Designing an antibody Fv against Syntrophomonas wolfei NAD kinase

Starting design: VH: QVQLVQSGAEVKKPGSSVKVSCKASGGTFSSYAIHWVRQAPGQGLEWMGVIIPILGTADYNQRFKGRVTITADESTSTAYMELSSLRSEDTAVYYCARGHTYKTSSGYFDYWGQGTLVTVSS VL: DIVMTQTPLSLSVTPGQPASISCRSSQSLLHSSGFNYLHWYLQKPGQSPQLLIYRGSNRASGVPDRFSGSGSGTDFTLKISRVEAEDVGVYYCMQALQTPLTFGQGTKLEIK

Target, NAD kinase: MKIILVNNRFKENTEKKAQEIAGQLSALNVEVIIDNGLDEPYAGTVDFIMVLGGDGTMLRAARRYGQRAIPVLGVNMGTVGFLSNIEINELAEYLPLILREEYSLEARMMLEVAVFQQQSLLTRVFCLNELLLRSNSPRMLSFALEISGQKLEPYRGDGLIVSTTTGSTAYSLSAGGPIADPQLDAFIVTPVASHIINKRPLVVSPEREISLHLLEEREAIIGIDGQIKMDFGAENRVLIKRAPHPLLMVNLKAKPFFTSIDRSLQRQ

Binder residues are marked VH or VL and numbered sequentially along each chain. At the start, VH Ser31, Ile54, Leu55 and Tyr102 cover a largely hydrophobic patch around target Pro71, Leu105 and Leu248. VH Lys103 forms a salt bridge with target Glu101, while VL Phe35 and Arg55 meet the helix bearing target Arg100.

All structures and outcomes here are predictions, with no measurements behind them. Each variant is built on and compared with the incumbent, the best design so far.

1. Q: VH serine 106, which grazes target Glu101, goes to threonine. VL arginine 55, which lies against target Arg100 and hydrogen-bonds to its backbone, goes to leucine. How is the bound state affected?

A: It is predicted to be destabilised. No reliable pose emerges, perhaps because leucine cannot supply that hydrogen bond.

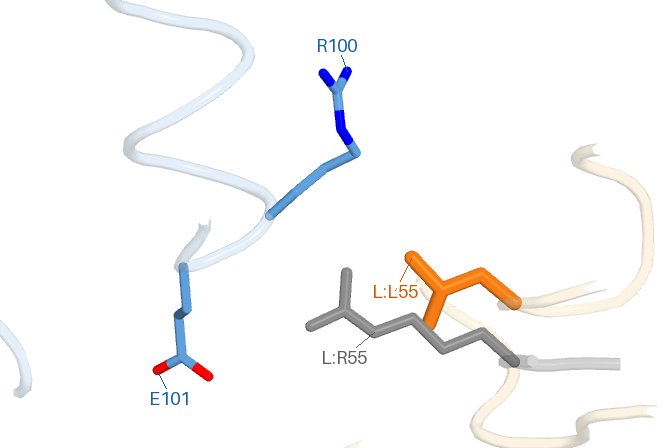
VL arginine 55 (gray) to leucine (orange), with target Arg100 and Glu101 (blue). Here and below, any dashes link polar atoms that lie close in one sampled model; the description keeps to bonds found in a majority of the models.

2. Q: VH Thr28 brushes target Leu105, and VL Arg55 holds target Arg100. Does changing threonine 28 to tyrosine and arginine 55 to leucine weaken binding?

A: Yes, predicted binding is weaker. The pose is again uncertain; the shared leucine is a suspect, though it is not tested alone.

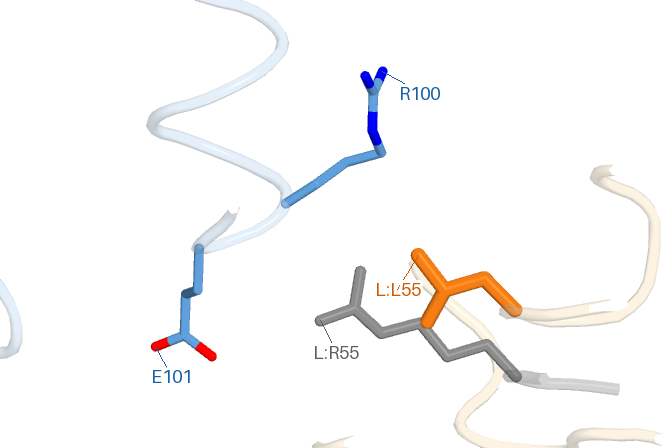
VL arginine 55 to leucine, with target Arg100 and Glu101.

3. Q: VH Ile54 touches target Leu105, Glu106, Ala107 and Leu248; VH Leu55 touches target Ala69 and Leu248; VH Lys103 pairs with target Glu101. Do isoleucine 54 to phenylalanine, leucine 55 to methionine and lysine 103 to tyrosine together favour binding or disfavour it?

A: They disfavour it in the model, leaving no dependable placement. Disturbed packing or the lost charge could be responsible.

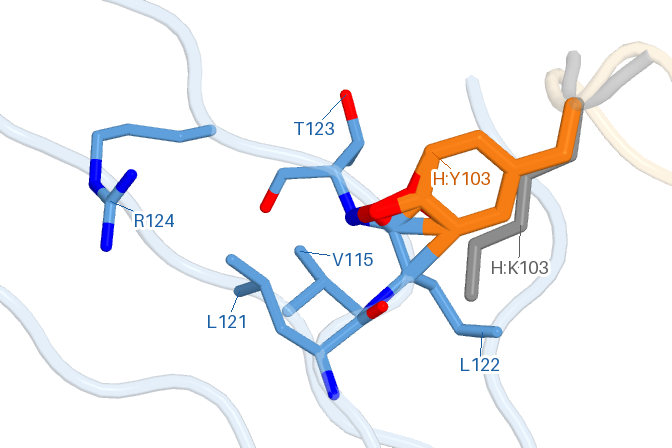
VH lysine 103 to tyrosine, old binder overlaid on the new pose, with target Val115 and Leu121 to Arg124.

4. Q: VH Tyr102 rests on target Pro71 and Leu105, and VL Arg55 on target Arg100. Do tyrosine 102 to phenylalanine and arginine 55 to leucine enhance affinity over the incumbent?

A: No, predicted affinity is diminished. Both changes remove hydrogen-bonding groups, but the pose is too doubtful to show a cause.

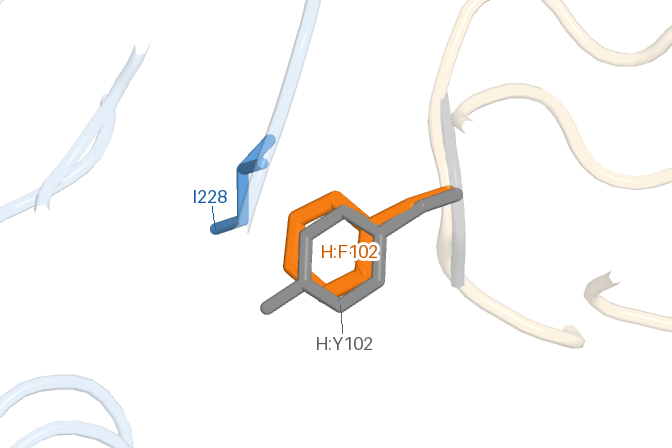
VH tyrosine 102 to phenylalanine, old binder overlaid on the new pose, with target Ile228.

5. Q: VH His100 skims target Arg100 and Glu101, VH Tyr102 covers target Pro71 and Leu105, and VL Arg55 holds target Arg100. Might histidine 100 to glutamate, tyrosine 102 to methionine and arginine 55 to tryptophan make a weaker binder?

A: Yes, a weaker one is predicted, with no settled pose. Repulsion between the new glutamate and target Glu101 is one possibility.

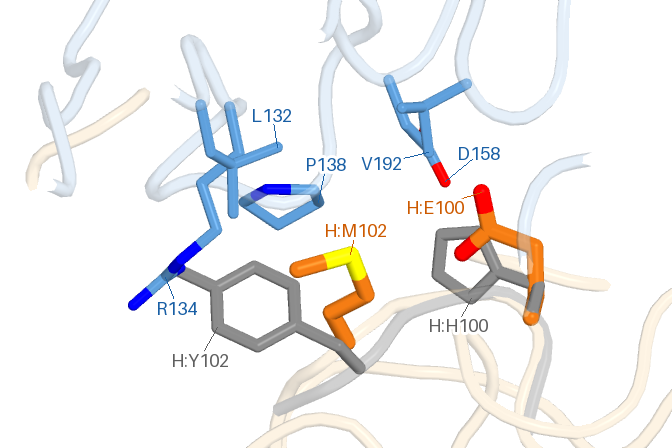
VH tyrosine 102 to methionine and histidine 100 to glutamate, old binder overlaid on the new pose, with target Leu132, Arg134 and Asp158.

6. Q: VH Ser106 grazes target Glu101, VL Ser33 grazes target Met1, and VL Arg55 holds target Arg100. How do serine 106 to histidine, serine 33 to isoleucine and arginine 55 to leucine affect the bound state?

A: The modelled bound state is greatly stabilised, and this variant becomes the incumbent. VH His106 hydrogen-bonds to target Glu101, VL Ile33 makes hydrophobic contact with target Met1, and VL Leu55 lies along target Arg100. VH His100 takes over the bond to that arginine's backbone and meets target Glu102. VH Tyr102 gains target Tyr103, while VH Leu55 leaves target Ala69. Since VL Leu55 also appears in losing variants, the histidine, the isoleucine or both probably make the difference.

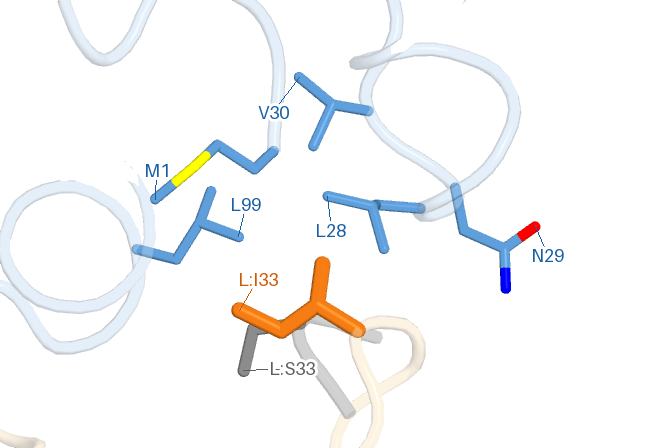
VL serine 33 to isoleucine, old binder overlaid on the new pose, with target Met1, Val30 and Leu99.

7. Q: VH Tyr102 now touches target Pro71, Tyr103 and Leu105. Does tyrosine 102 to tryptophan weaken binding?

A: No, predicted binding is about unchanged, and the incumbent stays. Tryptophan keeps target Pro71 and Leu105, which may suffice, although it loses target Tyr103. Other losses include a salt bridge between VH Lys103 and target Asp47.

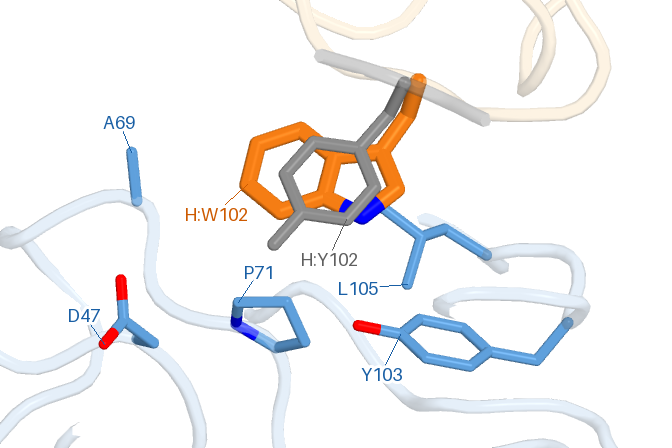
VH tyrosine 102 to tryptophan, with target Pro71, Tyr103 and Leu105.

8. Q: VH Ser31 touches target Leu105 and hydrogen-bonds to its backbone; VH Tyr102 covers target Pro71, Tyr103 and Leu105. Do serine 31 to histidine and tyrosine 102 to tryptophan favour binding or disfavour it?

A: They are computed to disfavour it. Both positions keep their contacts, and VH His31 adds a hydrogen bond to target Ser104. The bridge to target Asp47 goes, but it also goes with tryptophan alone. Suspicion therefore falls on the histidine, though the contacts do not explain why.

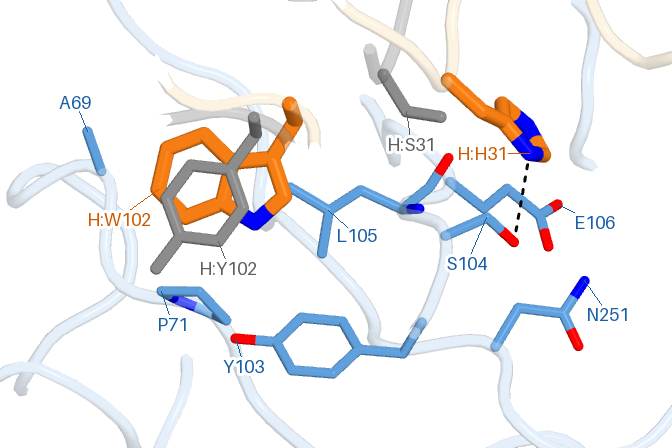
VH serine 31 to histidine and tyrosine 102 to tryptophan, with target Pro71, Ser104 and Leu105.

9. Q: Neither VH Ser30 nor VL Asn58 touches the target consistently. Do serine 30 to arginine and asparagine 58 to aspartate enhance affinity?

A: Yes, predicted affinity is greatly enhanced, and both changes carry forward. VL Asp58 forms a salt bridge with target Arg100, while VH Arg30 only brushes target Ala107. The charge pair is the likelier cause, but neither change is isolated.

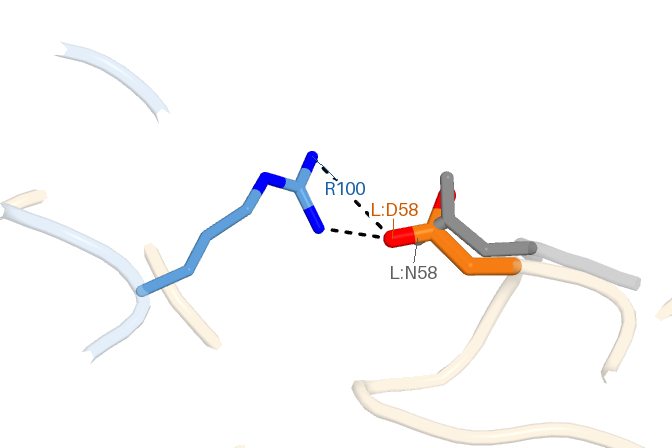
VL asparagine 58 to aspartate, with target Arg100.

10. Q: VH Thr57 has no lasting contact, VH Tyr102 covers target Pro71 and Leu105, and VL Ser32 hydrogen-bonds through its backbone to target Asn29. Might threonine 57 to arginine, tyrosine 102 to tryptophan and serine 32 to aspartate make a weaker binder?

A: Yes, weaker by prediction. VH Arg57 finds no partner, VH Trp102 keeps the packing, and VL Asp32 adds a bond to the backbone of target Met1. Despite some packing gains elsewhere, contacts with target Ser104 and Glu102 disappear, as does VH Ser31's bond to target Leu105. These losses may outweigh the gains.

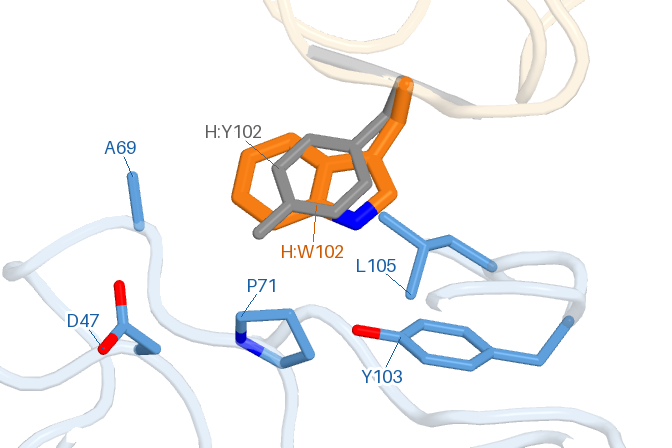
VH tyrosine 102 to tryptophan, with target Pro71, Tyr103 and Leu105.

11. Q: VH Ser105 has no regular target partner. How does serine 105 to threonine affect the bound state?

A: The computed bound state is essentially unaltered, so serine stays. Threonine likewise finds no partner, and a new hydrogen bond from VL Tyr54 to target Arg100 brings no evident benefit.

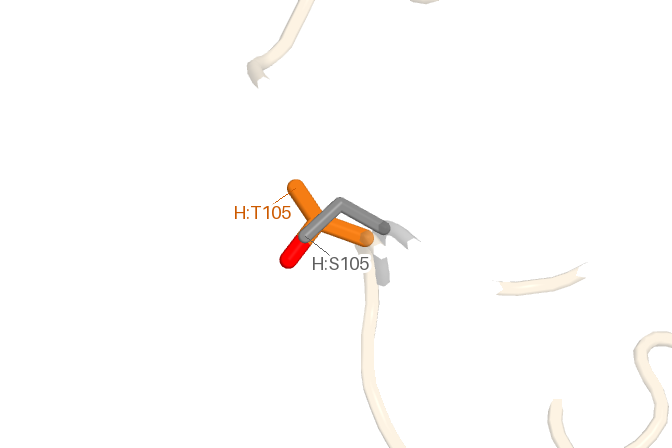
VH serine 105 to threonine, with no target residue near enough to draw.

12. Q: VH Ala58 lacks steady contact, VL His31 grazes target Met1, VL Ser32 bonds to target Asn29, and VL Phe35 covers target Leu99 and Arg100. Do alanine 58 to threonine, histidine 31 to arginine, serine 32 to aspartate and phenylalanine 35 to leucine weaken binding?

A: No, predicted binding is slightly stronger, and all four carry forward. VH Thr58 remains unengaged, VL Arg31 skims target Met1 and Asp47, VL Asp32 keeps its backbone bond, and VL Leu35 retains only target Arg100. The contacts do not clearly explain the gain.

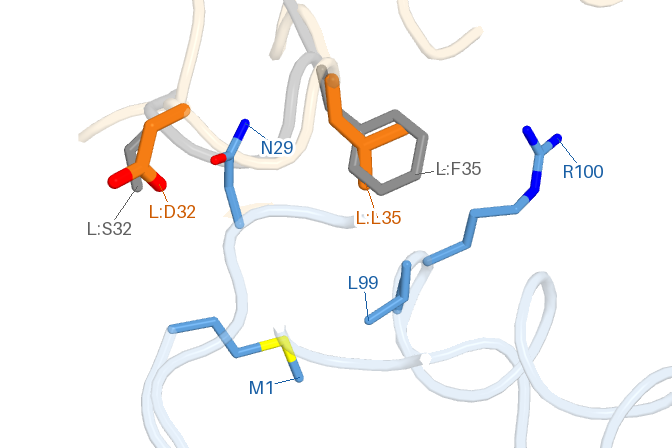
VL serine 32 to aspartate and phenylalanine 35 to leucine, with target Met1, Asn29, Leu99 and Arg100.

13. Q: VL Leu55 lies along target Arg100. Does leucine 55 to phenylalanine favour binding or disfavour it?

A: Neither, the prediction suggests, so leucine stays. The ring meets the same arginine, and added VH contacts with target Glu102 and Tyr103 make little difference. Either hydrophobic side chain seems adequate.

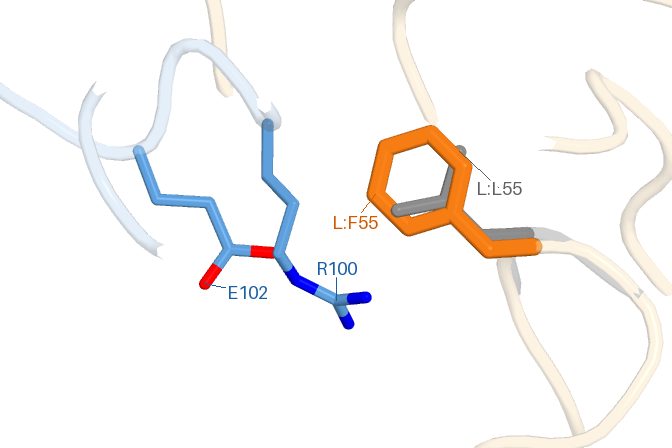
VL leucine 55 to phenylalanine, with target Arg100 and Glu102.

14. Q: VH Tyr32 rests against target Ser104. Does tyrosine 32 to leucine enhance affinity?

A: No, expected affinity is diminished. Leucine leaves target Ser104 and merely grazes target Tyr103. Despite gains elsewhere, VH Ile54 also loses target Leu105, suggesting that the ring helps seat VH on this strand.

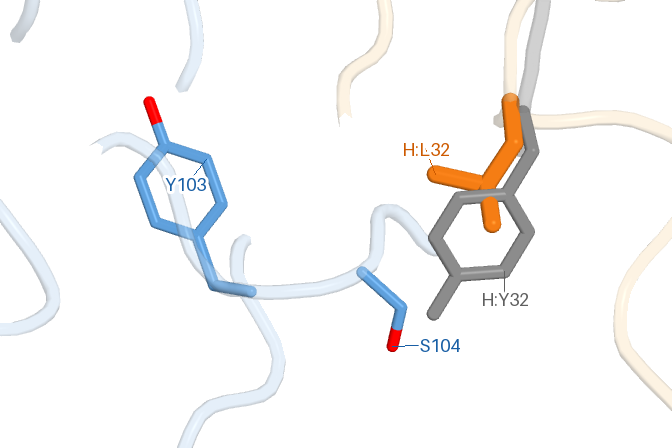
VH tyrosine 32 to leucine, with target Tyr103 and Ser104.

15. Q: VH Tyr102 touches target Pro71, Tyr103 and Leu105. Might tyrosine 102 to tryptophan weaken this incumbent?

A: Not weaker, just about equivalent in the model, so tyrosine stays. Tryptophan covers target Pro71 and Leu105 and hydrogen-bonds to target Tyr103, apparently doing much the same job.

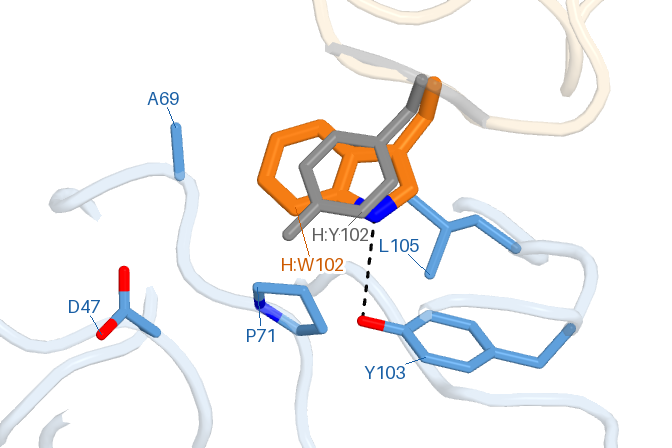
VH tyrosine 102 to tryptophan, with target Pro71, Tyr103 and Leu105.

The best design is variant 12, with a confidently modelled interface and far better predicted binding than the start: VH: QVQLVQSGAEVKKPGSSVKVSCKASGGTFRSYAIHWVRQAPGQGLEWMGVIIPILGTTDYNQRFKGRVTITADESTSTAYMELSSLRSEDTAVYYCARGHTYKTSHGYFDYWGQGTLVTVSS VL: DIVMTQTPLSLSVTPGQPASISCRSSQSLLRDIGLNYLHWYLQKPGQSPQLLIYLGSDRASGVPDRFSGSGSGTDFTLKISRVEAEDVGVYYCMQALQTPLTFGQGTKLEIK

It carries VH Arg30, Thr58 and His106, with VL Arg31, Asp32, Ile33, Leu35, Leu55 and Asp58.

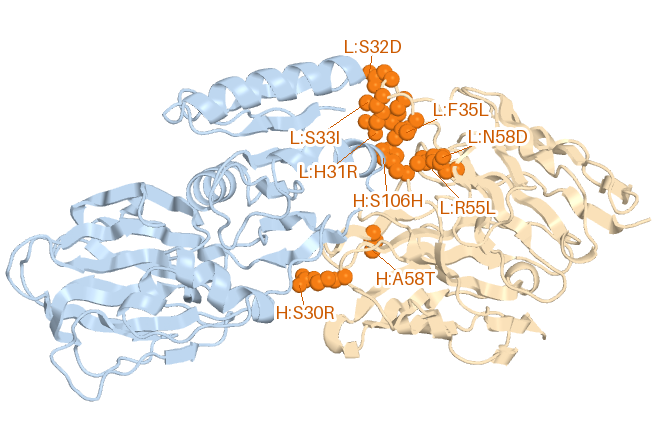
The final complex, with the target pale blue, the binder pale orange and changed side chains as orange spheres.

The predictions favour surrounding target Arg100 with an acid at VL 58, hydrophobic side chains at VL 35 and 55, and a hydrogen bond from VH His100 to its backbone. Target Glu101 suits a positive charge at VH 103 and a hydrogen-bonding histidine at VH 106, while target Met1 suits a hydrophobic residue at VL 33. Several of these preferences rest on combined changes.

Around target Ser104 and Leu105, they favour a small serine at VH 31, an aromatic ring at VH 32, the original aliphatic residues at VH 54 and 55, and tyrosine at VH 102, where tryptophan adds nothing. They argue against leucine at VH 32 and, less directly, against enlarging VH Ser31 or replacing VL Arg55 without new supporting contacts.